Engineer: The target is the copper chaperone PCu(A)C from Gammaproteobacteria.

Target sequence: MCKVLLCTPDALECKAALCTRKLLMKIYFWKEFAAVIMLLAPLACFGESNIRVDDPWVREAPPIVKVLAAYMIIENPTSEMRILIGATATSSFNSVEIHKTVIKDGMMQMRHQPQLIIPPKSQVVLKPGSYHLMLMGSKKSLIAGDKVDLTLKFANGEEISIVAPVRKSK

Starting minibinder: QESEEERLVKEYSEKFKEILEREEEEGMPKFFEKANKAVKEMEKKGVDKEALKEIIKILEEKFGESEAFQILAKSFKHLLKQ

Analyst: All structures and binding effects here are computed, and none is measured.

Engineer: The first step mutates binder Pro29 to Arg and Phe31 to His. How does that stack up against the starting design?

Analyst: Far behind it in predicted binding. In the starting design, these helix 2 residues rest against target Met110 and Met108, respectively. The variant has no reliable docked position. Polar replacements probably suit the greasy methionines poorly, but neither mutation can be blamed individually.

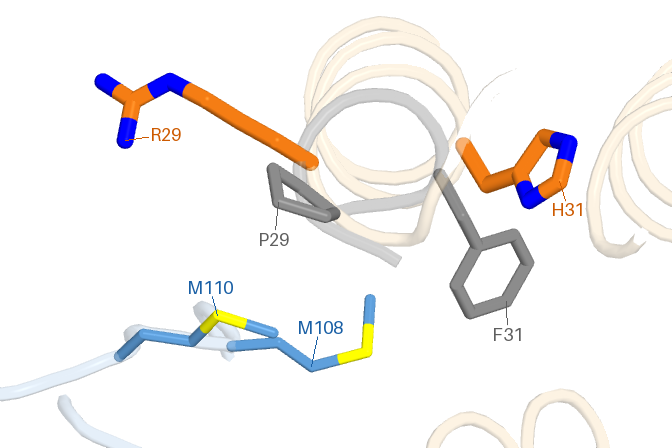
Pro29 to Arg and Phe31 to His, overlaid on the earlier pose near target Met108 and Met110, with old side chains gray, new ones orange and target residues blue. Only one of the repeated predictions is pictured each time, with dashes for its possible hydrogen bonds; the description keeps to bonds found in a majority of the models.

Engineer: Is binding lost with Leu79 to Lys?

Analyst: No, it's predicted to be preserved at about the same level. On helix 4, lysine keeps leucine's contact with target Gly106 and adds a hydrogen bond to the backbone of target Asp105. The extra bond brings no clear benefit, so Leu79 stays.

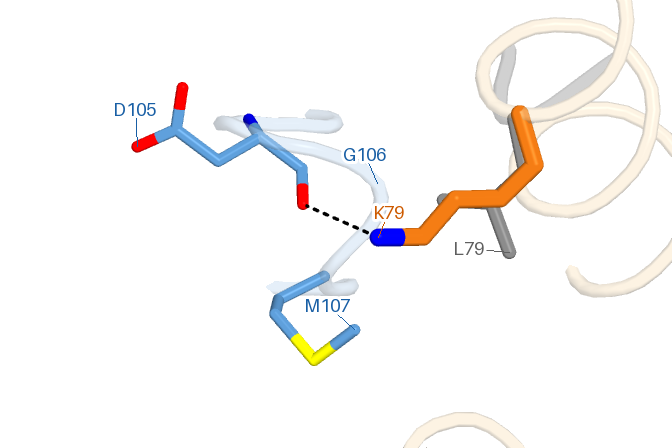
Leu79 to Lys beside target Asp105, Gly106 and Met107.

Engineer: Tell me if Asn36 to Val compromises binding.

Analyst: Yes, severely, by the prediction. Asn36, on helix 2, lies against target Met107 and Met108 and hydrogen bonds to the Met108 backbone. Valine's side chain cannot make that bond, which may be why the variant finds no convincing fit.

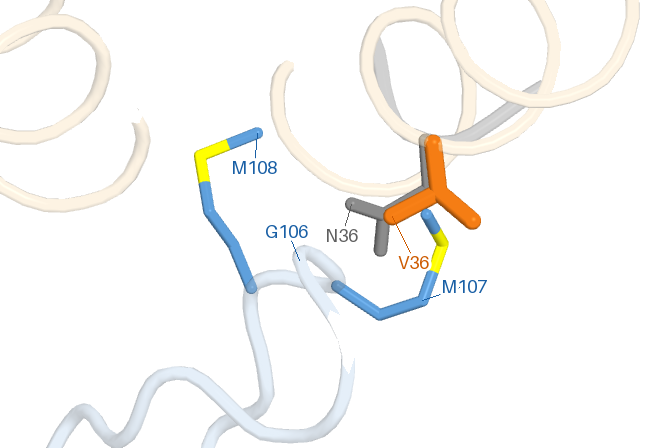
Asn36 to Val, overlaid on the earlier pose by target Gly106, Met107 and Met108.

Engineer: How does Lys74 to Phe compare with the working design?

Analyst: Its computed binding is much weaker. Lys74 reaches from helix 4 to lean on target Ile103, whereas the phenylalanine variant cannot be placed with confidence. A ring might seem a natural partner for isoleucine, but the spot may need lysine's flexibility or polar tip.

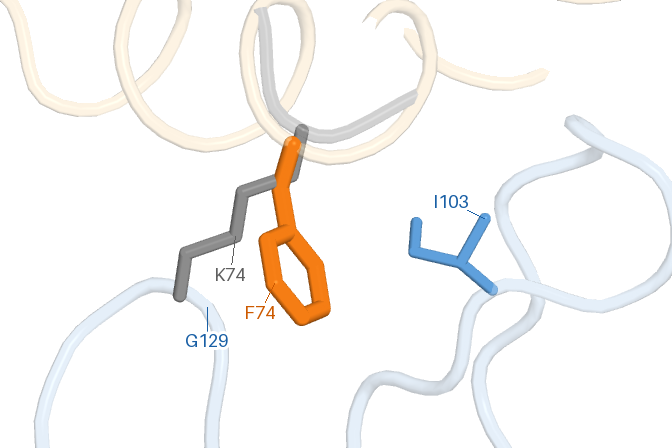
Lys74 to Phe near target Ile103 and Gly129.

Engineer: Is binding lost with Asn36 to Ile?

Analyst: Yes, predicted binding declines sharply, and again there is no dependable pose. Isoleucine offers the target methionines more hydrocarbon than valine does, but still no hydrogen bond for the Met108 backbone. Greasiness alone apparently cannot replace asparagine.

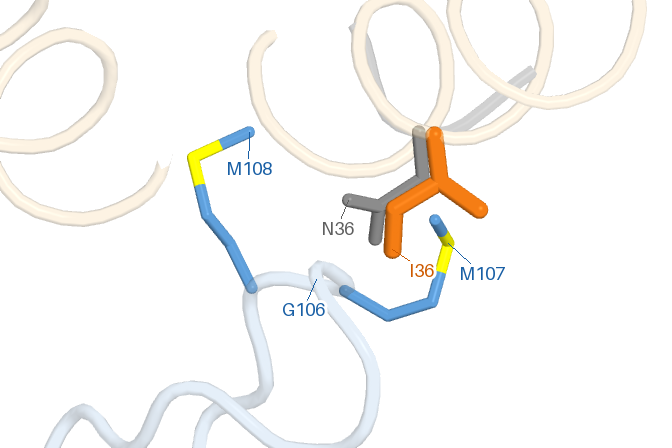
Asn36 to Ile, overlaid on the earlier pose by target Gly106, Met107 and Met108.

Engineer: Does Asn36 to Arg, together with Gln82 to Asn, compromise binding?

Analyst: Yes, the expected loss is large, with no settled arrangement on the target. Gln82, at the binder's tail, only grazes target Asp105 beforehand, so position 36 is the likelier cause, though this pair doesn't isolate it. Arginine can donate hydrogen bonds, but may be too long to reproduce asparagine's.

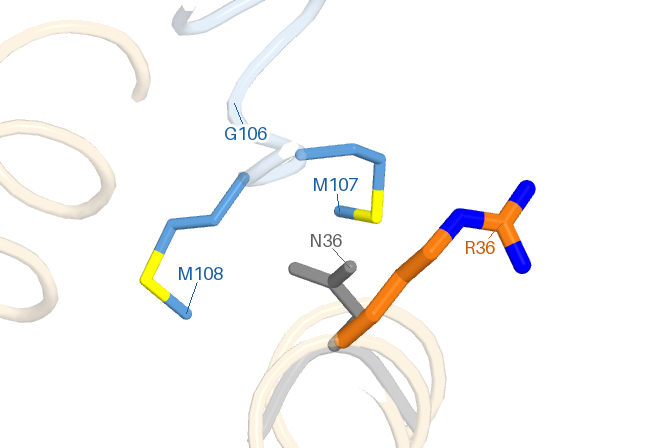
Asn36 to Arg, overlaid on the earlier pose by target Gly106, Met107 and Met108.

Engineer: Where does Glu43 to Lys stand against the working design?

Analyst: Ahead of it in predicted binding. Glu43, on helix 2, has no lasting contact with the target, while lysine hydrogen bonds to the backbone of target Asp105. A positive charge plausibly suits that acidic loop better too. Elsewhere, binder Glu67 gains a salt bridge with target Arg59 and a backbone-to-backbone hydrogen bond with target Lys170, while binder Pro29 leaves Met110. Lys43 joins the working design.

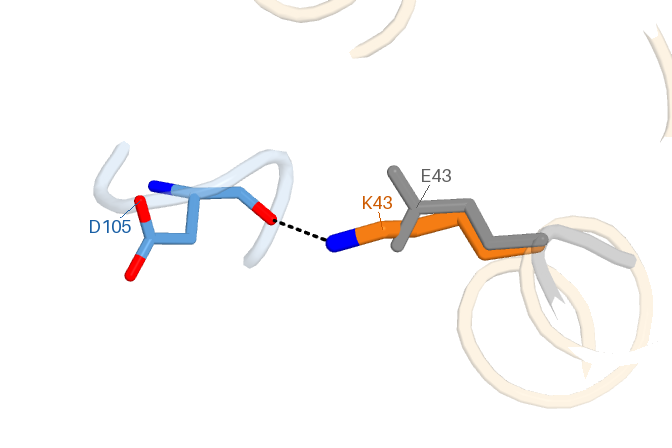
Glu43 to Lys beside target Asp105.

Engineer: Is binding lost with Ala35 to Ser?

Analyst: No, the prediction shows a gain. Either residue merely brushes target Met108 from helix 2, so the local contact doesn't explain it. Binder Met28 now meets target Arg59, and Pro29 meets target Val65, suggesting a small shift in how the binder sits. Ser35 is carried forward.

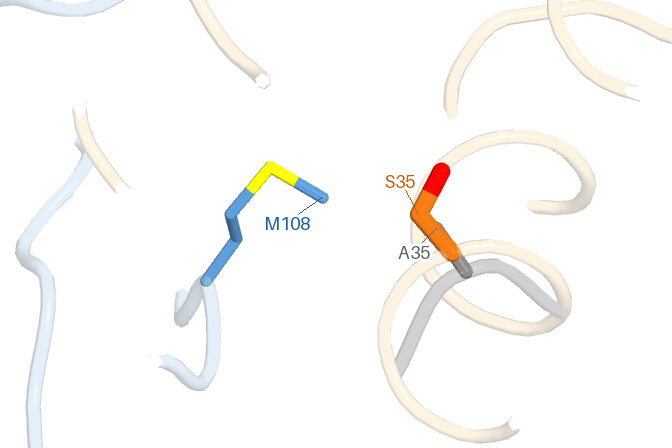
Ala35 to Ser beside target Met108.

Engineer: Tell me if Glu67 to Ala compromises binding.

Analyst: Yes, modelled binding is weaker. From helix 4, Glu67 pairs with target Arg59, touches Pro128 and Ser169, and makes the backbone bond to Lys170. Alanine keeps only Pro128, and the new Met28 and Pro29 contacts also go. Added packing around target Met108 and Gln109 apparently cannot offset those losses.

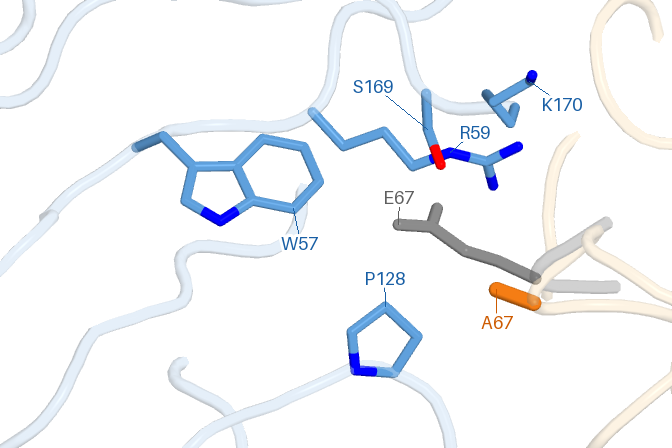
Glu67 to Ala among target Trp57, Arg59, Pro128, Ser169 and Lys170.

Engineer: How does Ile56 to Lys stack up?

Analyst: Behind the working design, as computed. Neither residue makes steady contact with the target from helix 3, so the effect is presumably indirect, perhaps through the binder's own helix packing. Binder Asn36 gains contact with target Met108, but Pro29 loses Val65 and Glu67 loses Ser169.

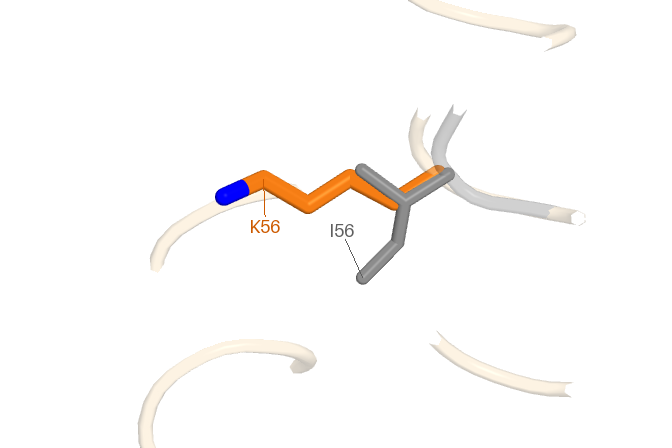
Ile56 to Lys, with no target residue near enough to draw.

Engineer: Is binding lost with Gln82 to Asn by itself?

Analyst: No, it's expected to stay roughly level. In the working design, Gln82 now hydrogen bonds to target Asp105, and the shorter asparagine lets go. That bond seems dispensable, which strengthens the suspicion that Arg36 sank the earlier pair. Gln82 stays.

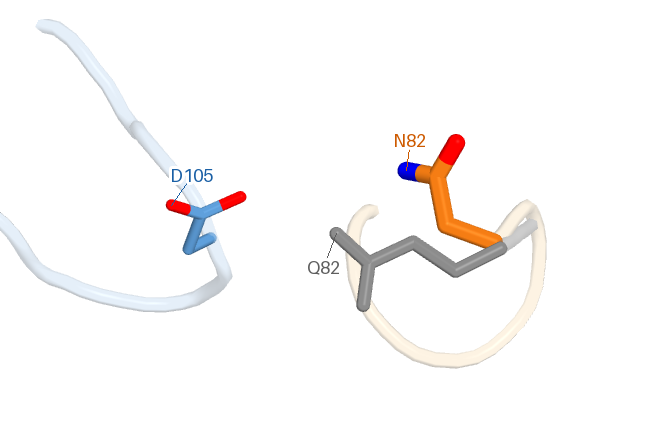
Gln82 to Asn near target Asp105.

Engineer: Does Asn36 to Trp compromise binding?

Analyst: Yes, predicted binding falls steeply. Asparagine's contact with target Met107 and its bond to the Met108 backbone give way to an uncertain pose. Taken with valine, isoleucine and arginine, this suggests the site needs both compact size and well-placed hydrogen bonding.

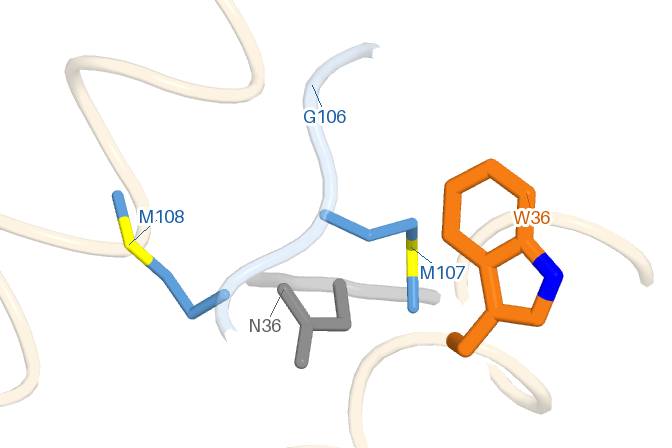
Asn36 to Trp, overlaid on the earlier pose by target Gly106, Met107 and Met108.

Engineer: How does Glu67 to Asn compare?

Analyst: Far behind the working design in the prediction. Asparagine retains target Pro128 and the Lys170 backbone bond, but loses Ser169 and, being neutral, the Arg59 salt bridge. Binder Met28 moves from Arg59 to Met110, Pro29 leaves Val65, and Lys43 releases Asp105. The missing charge is shared with alanine, although why asparagine fares worse is unclear.

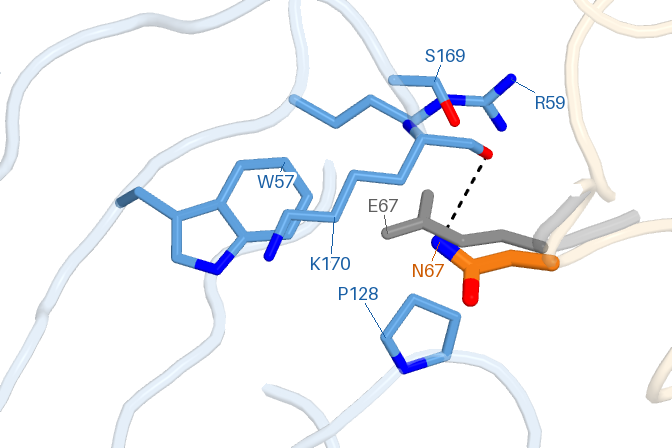
Glu67 to Asn among target Trp57, Arg59, Pro128, Ser169 and Lys170.

Engineer: Is binding lost with Glu67 to Gln plus Leu79 to Thr?

Analyst: Yes, computed binding drops heavily. Glutamine has glutamate's length without its charge, and holds only target Pro128. Threonine scarcely reaches target Gly106, where leucine rested, and the Lys43 bond to Asp105 disappears again. Either mutation could contribute, but every neutral replacement at 67 has come with a loss.

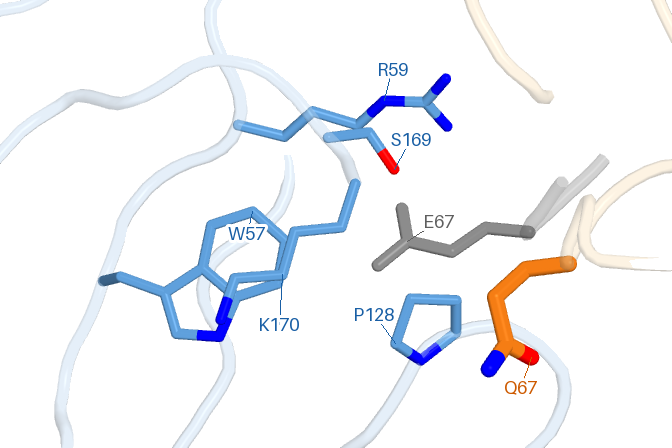
Glu67 to Gln among target Trp57, Arg59, Pro128, Ser169 and Lys170.

Engineer: Tell me if Ser13 to Thr with His78 to Asn compromises binding.

Analyst: It doesn't; the pair is predicted to strengthen it. Position 13, on helix 1, has no stable target contact either way. On helix 4, His78 lies against target Ile103, Lys104 and Asp105 and hydrogen bonds to the Gly106 backbone. Asparagine keeps Ile103 and that bond, gives up Lys104, and adds a bond to the Asp105 backbone. Binder Ser35, Asn36 and Leu72 also close in on target Met108, while Glu67 loses Ser169 and Ser75 loses Ile103. A compact amide may fit the loop better, but the credit can't be divided. Both mutations are kept.

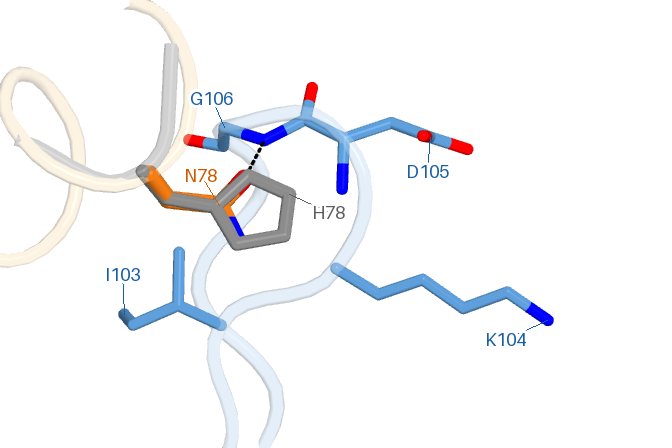
His78 to Asn beside target Ile103, Lys104, Asp105 and Gly106.

Engineer: Which design comes out best overall?

Analyst: The one carrying Ser13 to Thr, Ala35 to Ser, Glu43 to Lys and His78 to Asn. Its predicted binding is far better than the starting design's, and its interface is modelled with confidence.

Final sequence: QESEEERLVKEYTEKFKEILEREEEEGMPKFFEKSNKAVKEMKKKGVDKEALKEIIKILEEKFGESEAFQILAKSFKNLLKQ

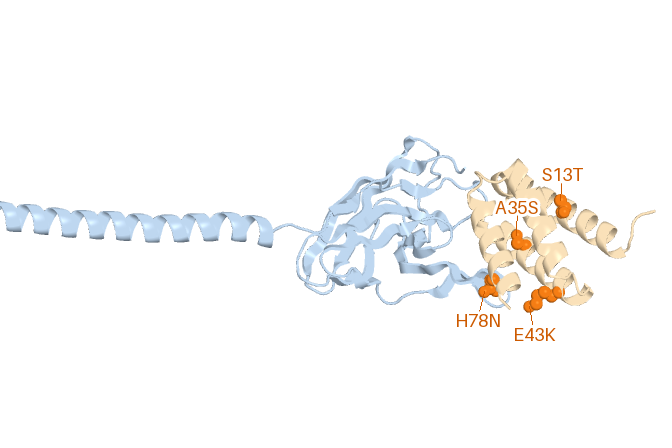
The final complex, with the target pale blue, the binder pale orange and side chains that differ from the start as orange spheres.

Engineer: What does this target want from a binder?

Analyst: The predictions favor hydrophobic cover for its methionines, with binder Phe31, Phe32, Ile71 and Leu72 around target Met108, and Phe32 also on Met110. They favor polar side chains that can reach its backbone: Asn36 for Met108, Lys43 and Asn78 for Asp105, Ser75 and Asn78 for Gly106, and Lys74 for Gly129. They also favor a negative charge at binder position 67, where glutamate ends up pairing with target Arg59 and Arg167, while binder Glu23 engages Arg59 as well. Serine is preferred over alanine at 35, and there is some latitude with lysine at 79 or asparagine at 82.

They argue against hydrophobic or bulky replacements for Asn36, neutral residues at 67, phenylalanine at 74, the Arg29 and His31 pair, and lysine at 56, even though that position lies away from the interface.